Q: The target is the TnpV protein from Rhodomicrobium.

Target sequence: MMKEAMRIESKFATRRKGYLAQSHPALYAELEKTGQLNQHLDEIGRQARQMMERIFEEKKPEIEAIKDAEEGEIKETQAWLMAEEIALHEVVLTL

Starting minibinder sequence: NEEARKYRAIEIARRYALKFLEALENGDVEAAGIILQIIIDILYEAGLDDEDDEDLFYFIRIAPRLYKRKKKKKKKKKKKKQ

The predicted pose of the binder on its target:
């Protein structure tokens, strides 16, 4: 859980770095020049992970109510993939 | 650039992964099989591996099992109707 959270935050932080470098190069350069880039990336990574967790927690009761193990695994996988998609577009790939 | 192209391939593959799971949910095993192959082809042609997205490649490791179980259940259900 703790190692997984840091991995997920790092994944989002890395994606954010690429997004800023490509789509907002002036902002990227300013953050790097002032030494704020890493703090910004870490903050975005944390916010995206937290959003994923909130979205999944909202789906969790529905998933836990599923008695068939295969159907439950399908729904759980759907929930995580969708939560990642939402966090990417609402937190990571936007200003 | 190459980084942007790889991220786009990952995004497309993730959306197909959602479509794969939806097809399984609907019992459309034939569509699910086709979609799984599409995902694999996308990742292979883009030169992606698990270092590029651990979560997407974890999905690729479990997807064949989910597919085979649904195919087996559909086959048993068909025999019962006969």
């Amino acid at each position: 859980m703790m190692k997984e959270a840091m991995r997920i935050e790092s994944k989002f932080a890395t994606r954010r770095k690429g997004y800023l470098a490509q789509s907002h190069p002036a902002l990227y350069a300013e953050l790097e020049k002032t030494g704020q880039l890493n703090q910004h990336l870490d903050e975005i990574g944390r916010q995206a992970r937290q959003m994923m967790e909130r979205i999944f927690e909202e789906k969790k009761p529905e998933i836990e109510a599923i008695k068939d193990a295969e159907e439950g695994e399908i729904k759980e996988t759907q929930a995580w993939l969708m939560a990642e998609e939402i966090a990417l577009h609402e937190v990571v790939l936007t200003l | 650039n190459e980084e942007a192209r790889k991220y786009r391939a990952i995004e497309i593959a993730r959306r197909y992964a959602l479509k794969f799971l939806e097809a399984l949910e609907n019992g459309d095993v034939e569509a699910a099989g086709i979609i799984l192959q599409i995902i694999i082809d996308i990742l292979y042609e883009a030169g992606l591996d698990d270092e590029d997205d651990e979560d997407l490649f974890y999905f690729i490791r479990i997807a064949p099992r989910l597919y085979k179980r649904k195919k087996k259940k559909k086959k048993k259900k068909k025999k019962k109707k006969q």

All structures and binding outcomes here are computed, not measured.

What do the binder mutations L24V and E54R do together?

A: Computed binding goes down sharply. The shorter V24 loses leucine's contact with target I74. Binder E54 forms a salt bridge with target R7, whereas R54 pairs with target E4 but lays its positive charge against R7. Either change could be responsible, and the starting design remains the running best.

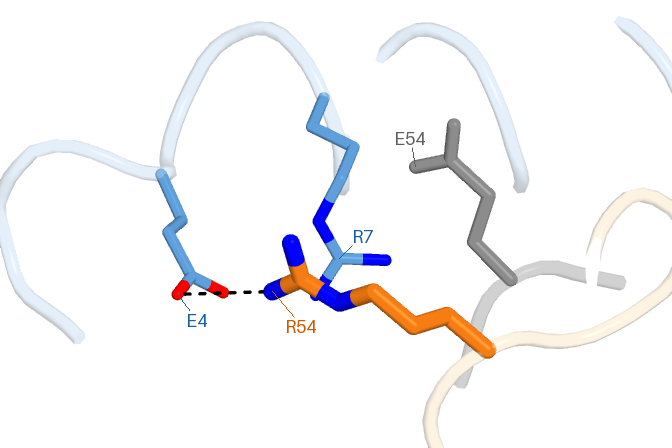
E54R beside target E4 and R7, with the old side chain in gray, the new one in orange and target residues in blue. The close-ups each come from a single predicted structure, whose polar contacts are dashed; the text goes by what most predictions agree on, which may be fewer bonds.

Q: What about L24A with E25R, both in the binder's first helix?

A: This variant is expected to be a much weaker binder. A24 hardly reaches target I74. E25 has a salt bridge to target K75 and a hydrogen bond to target Q78; arginine gives up both and probably repels K75.

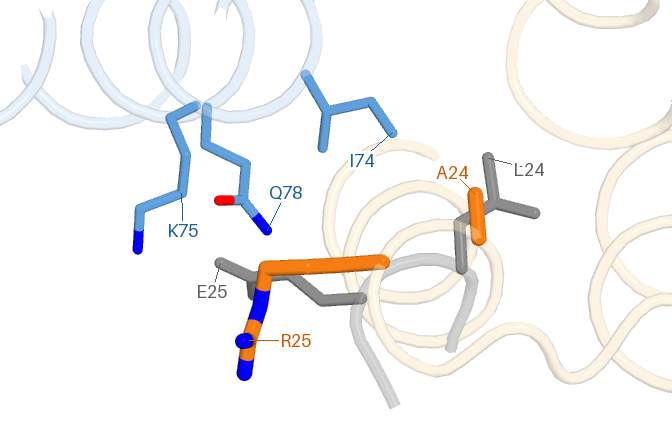
E25R and L24A with target I74, K75 and Q78.

Q: How does L21I with F59L fare?

A: The pair is predicted to be very damaging. Binder L21 rests against target I74, T77 and Q78, while I21 keeps only Q78. In the third helix, L59 meets target I74, T77 and L81 more fully than F59 does, but the binder shifts and its R14 loses a salt bridge to target E85. The new packing seems not to repay the disturbance.

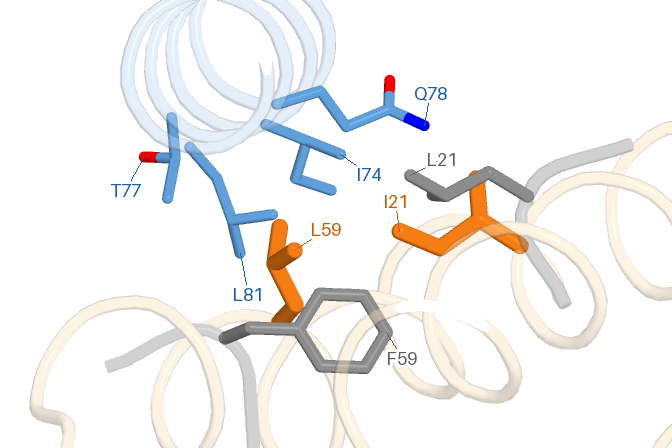
F59L and L21I with target I74, T77, Q78 and L81, the old binder overlaid on the new pose.

Q: And L21F alone?

A: It is expected to hurt badly. With phenylalanine replacing the leucine that lies on target I74, T77 and Q78, the binder cannot be placed reliably, so there are no new contacts to explain the drop.

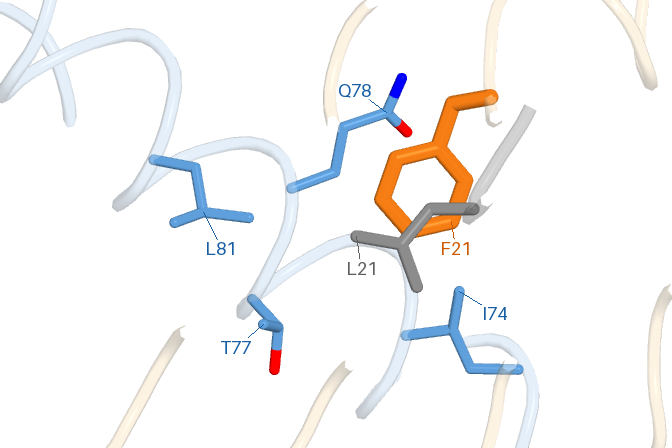
L21F with target I74, T77, Q78 and L81.

Q: What does I62F do in the third helix?

A: Computed binding goes down. I62 only grazes target E73 and T77, and the larger ring settles against T77. However, the bridge from binder R14 to target E85 disappears, which may outweigh that gain.

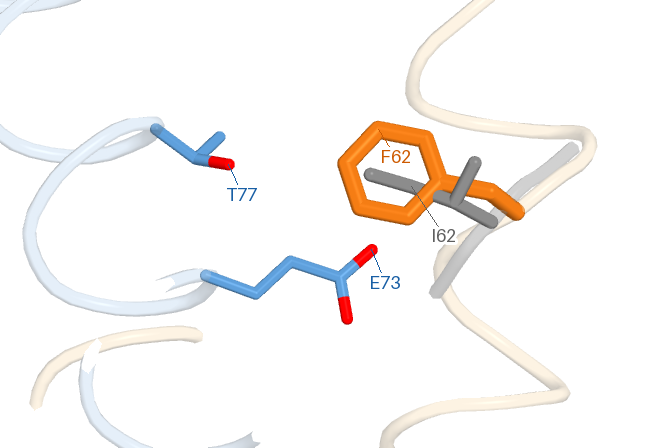
I62F with target E73 and T77.

Q: What happens with P64I and R69K in the same helix?

A: The result is expected to be a far weaker binder. Position 64 has no lasting target contact with either side chain. R69 lies against target E70, which the shorter lysine scarcely reaches, and binder L24 comes off target I74. Lost packing may matter, though replacing proline could also alter the helix.

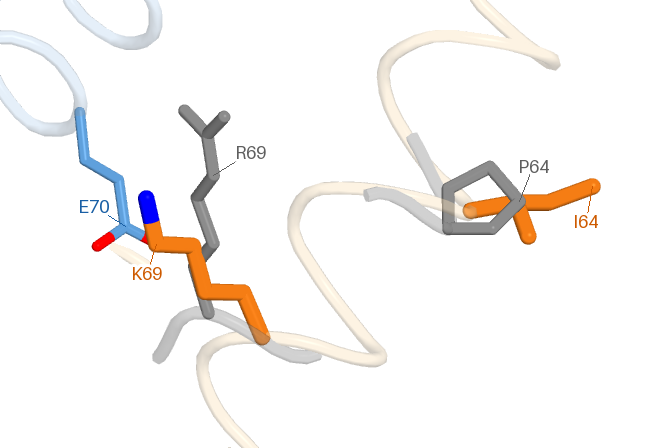
R69K and P64I with target E70.

Q: What about L18I with E22G in the first helix?

A: Computed binding goes up, and this variant becomes the running best. L18 sits against target Q78, L81 and M82. I18 keeps the hydrophobic contacts with L81 and M82 and has a backbone hydrogen bond to Q78, while binder E25 loses its own hydrogen bond there. Position 22 only brushes target Q78 before and after. A better fit around Q78 is plausible, but neither mutation can be credited alone. Both carry forward.

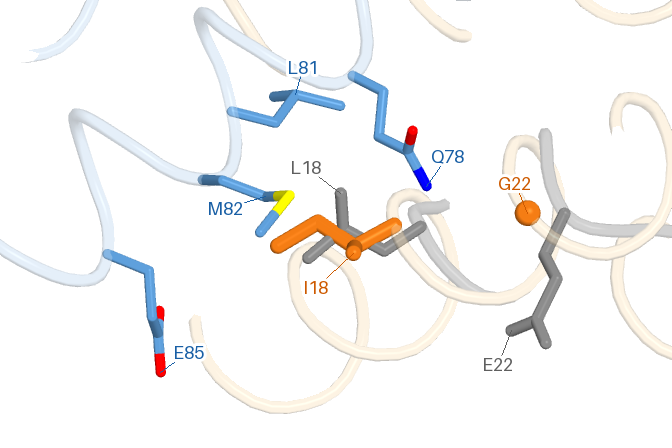
L18I and E22G with target Q78, L81, M82 and E85.

Q: How do E54P and L66I affect that design?

A: They are predicted to be severely damaging, and no dependable bound arrangement emerges. In the running best, E54 pairs with target R7 and L66 lies on target E73 and I74. Proline removes the charge, and isoleucine branches closer to the backbone, so either could unsettle the third helix's fit.

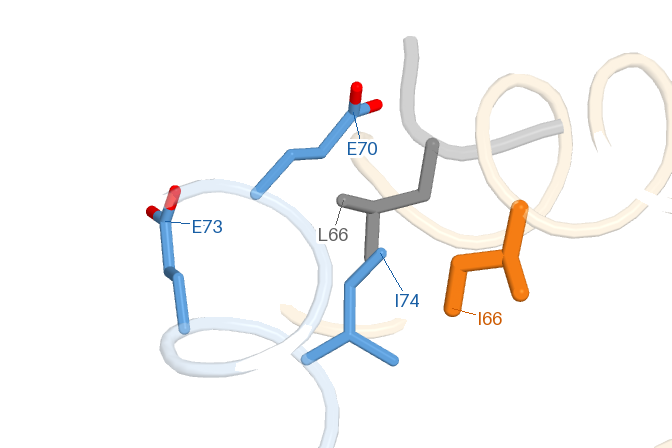
L66I with target E70, E73 and I74.

Q: What does E11D do in the first helix?

A: It is predicted to be advantageous and joins the running best. Binder E11 by now forms a salt bridge with target R15, and aspartate keeps it with a side chain one carbon shorter. Binder R14 and F59 both gain contact with target L81, suggesting that the shorter link lets the binder sit more snugly.

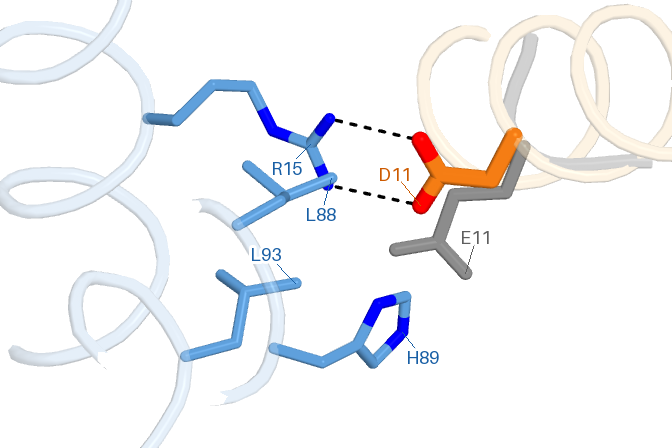
E11D with target R15, L88, H89 and L93.

Q: And D53R with E54V, where the loop enters the third helix?

A: Computed binding falls steeply. D53 bridges to target K11, but R53 finds no stable partner. V54 still touches target R7 but cannot pair with its charge. Losing acids opposite this basic patch is the likely cost, even though D53 sits near the like charge of target E84.

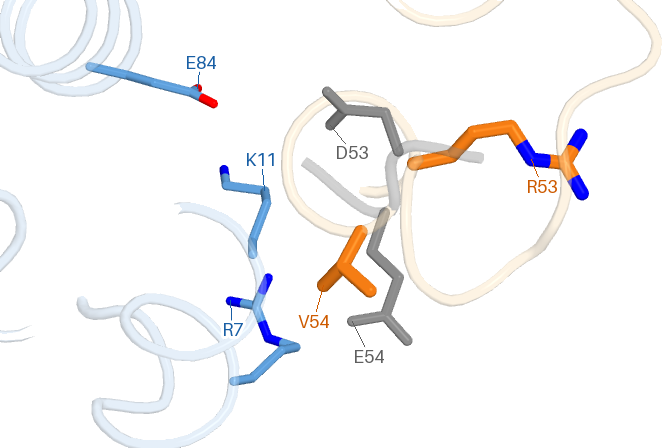
E54V and D53R with target R7, K11 and E84.

Q: What comes of L66K?

A: It is expected to hurt greatly, and the binder's placement becomes uncertain. L66 nestles against target E70, E73 and I74. Lysine might look suited to those glutamates, but the result suggests that this spot needs nonpolar packing against their carbon chains and I74.

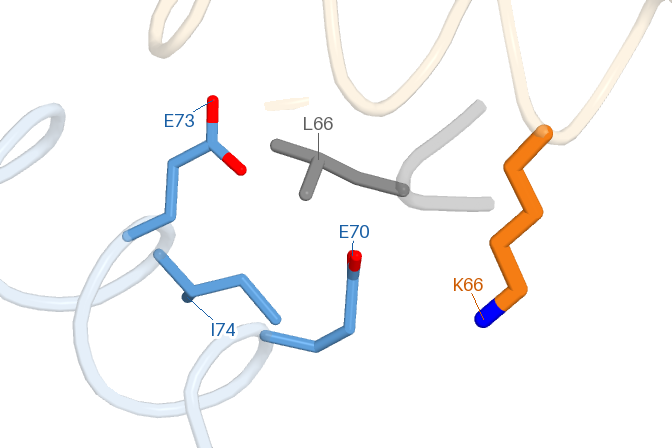
L66K with target E70, E73 and I74, the variant overlaid on the earlier design's pose.

Q: How about Y7M with D11L?

A: This variant is expected to be a weaker binder. Binder Y7 leans on target R15; methionine keeps that contact and adds target Y19 and L93. L11 also reaches L93 but gives up the salt bridge to target R15, and binder I18 loses its hydrogen bond to target Q78. The extra hydrophobic contact apparently does not replace these polar links.

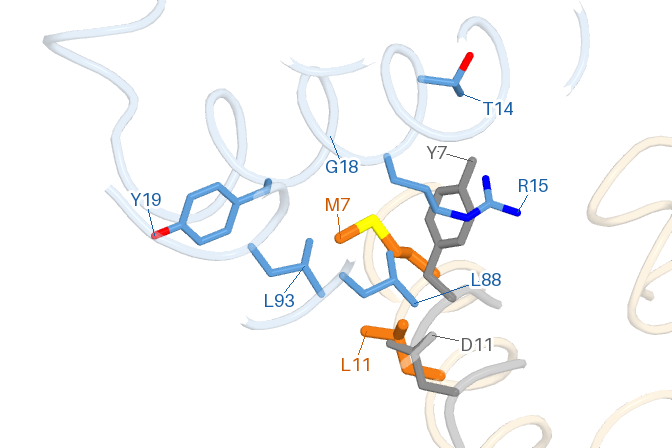
Y7M and D11L with target T14, R15, G18, Y19, L88 and L93.

Q: What if L21F is combined with D53F?

A: Computed binding goes down a long way. Here F21 keeps leucine's contacts and adds target L81. F53 has no consistent contact, so its bridge to target K11 is gone, and binder E54 and D55 both lose their bridges to target R7. That points toward the disrupted acidic stretch, although L21F is also predicted to hurt on its own in the starting design.

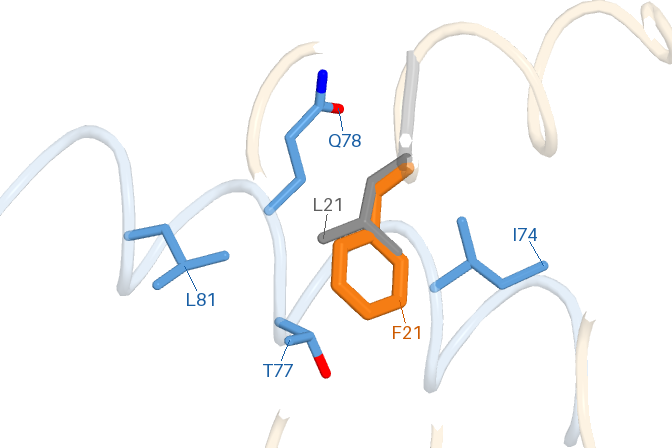
L21F with target I74, T77, Q78 and L81.

Q: What does E54D do?

A: It is predicted to be tolerated, with binding about the same. Aspartate no longer lies along target R7 but keeps the salt bridge, suggesting that charge matters more than length here. The running best keeps E54.

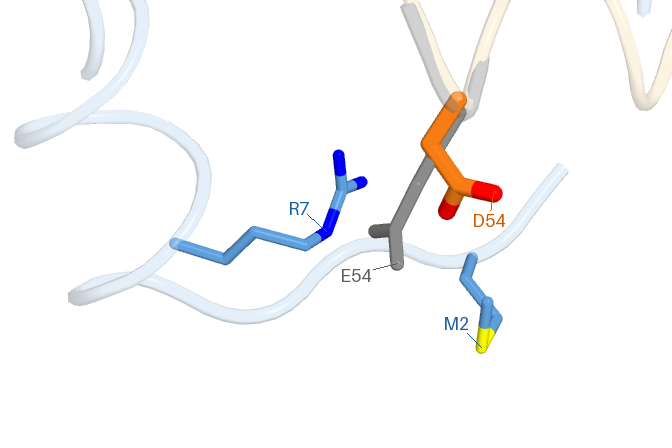
E54D with target M2 and R7.

Q: And L21Y?

A: Computed binding is essentially unchanged, so L21 stays. Tyrosine retains target I74, T77 and Q78 and adds L81, while binder R14 loses its contact with L81. A ring can evidently fit in this design, so bulk alone is a poor explanation for the phenylalanine results.

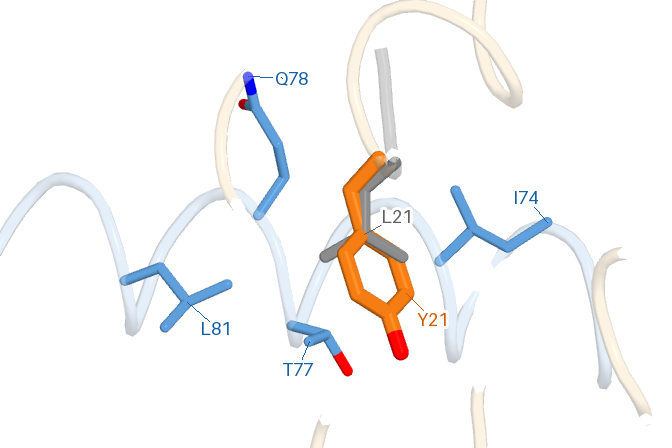
L21Y with target I74, T77, Q78 and L81.

Q: What happens with R14V and R65K?

A: Together they are predicted to be highly damaging, leaving no trustworthy model of the complex. Binder R14 lies across target L81 and E84 and bridges to E85, while binder R65 bridges to target E70 and E73. Valine lacks both reach and charge, making it the likelier cause, but the lysine's effect cannot be separated.

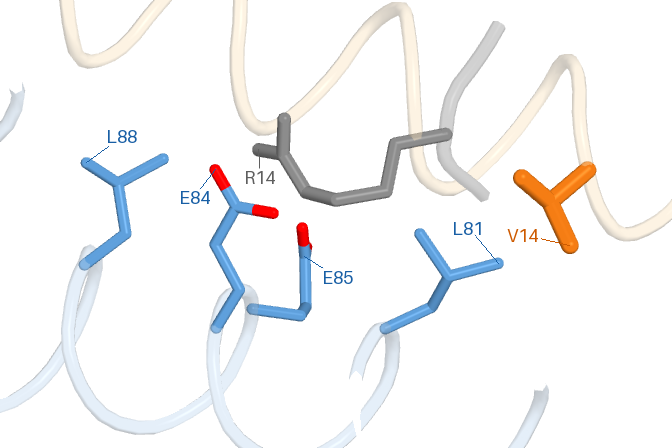
R14V with target L81, E84, E85 and L88, the variant overlaid on the earlier design's pose.

Q: How does K73N fare, farther along the third helix?

A: It is expected neither to help nor to hurt, and it is not carried forward. Binder K73 forms salt bridges with target D68 and E71, whereas asparagine holds no steady contact. These bridges seem to add little, perhaps because they are exposed to water.

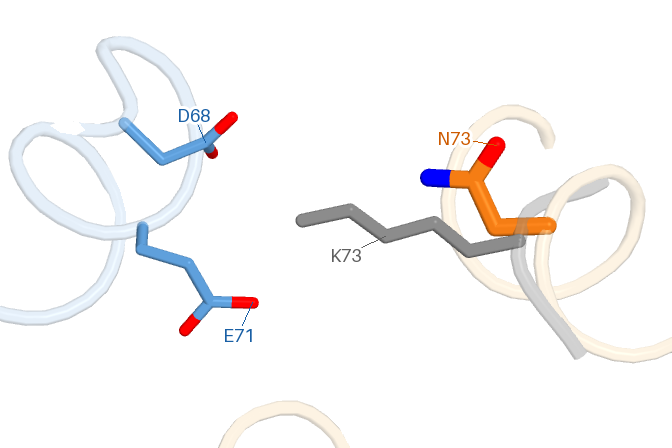
K73N with target D68 and E71.

Q: Which design is best overall?

A: The one carrying E11D, L18I and E22G. It is expected to be a much stronger binder than the start, and its interface is modelled with confidence.

Final sequence: NEEARKYRAIDIARRYAIKFLGALENGDVEAAGIILQIIIDILYEAGLDDEDDEDLFYFIRIAPRLYKRKKKKKKKKKKKKQ

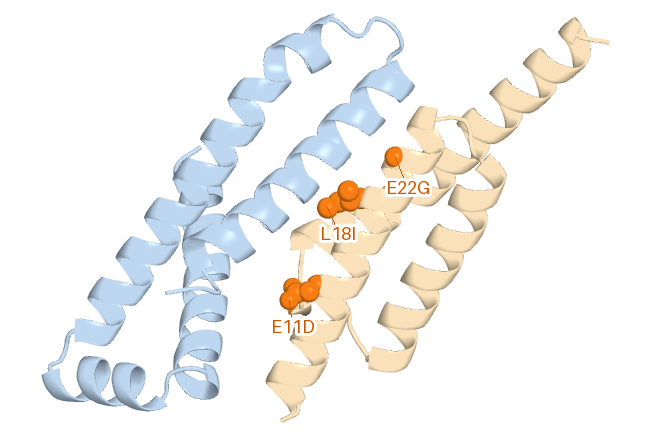
The whole final complex, with the target in pale blue, the binder in pale orange and side chains that differ from the start as orange spheres.

Q: What does this target want from a binder?

A: The predictions favor a hydrophobic center flanked by matched charges. Binder I18, L21, L24, F59 and L66 cover the target's I74, T77, Q78, L81 and M82. Isoleucine at 18 is favored together with glycine at 22, position 21 accepts leucine or tyrosine, and 24 and 66 do best as leucine.

Around that center, the predictions favor acids at binder positions 53 to 55 facing target R7 and K11, with either acid at 54, and the short aspartate at binder position 11 facing target R15. They also favor keeping binder E25 opposite target K75, binder R14 opposite target E85, and binder R65 and R69 by target E70. Binder K73 appears dispensable.

They argue against lysine at 66 and phenylalanine at 21 or 62. On the less direct evidence of paired mutations, they also argue against shrinking L24 and against removing or reversing the matched charges at 11, 14, 25, 53 and 54. Added packing is generally not expected to help when it costs one of those salt bridges.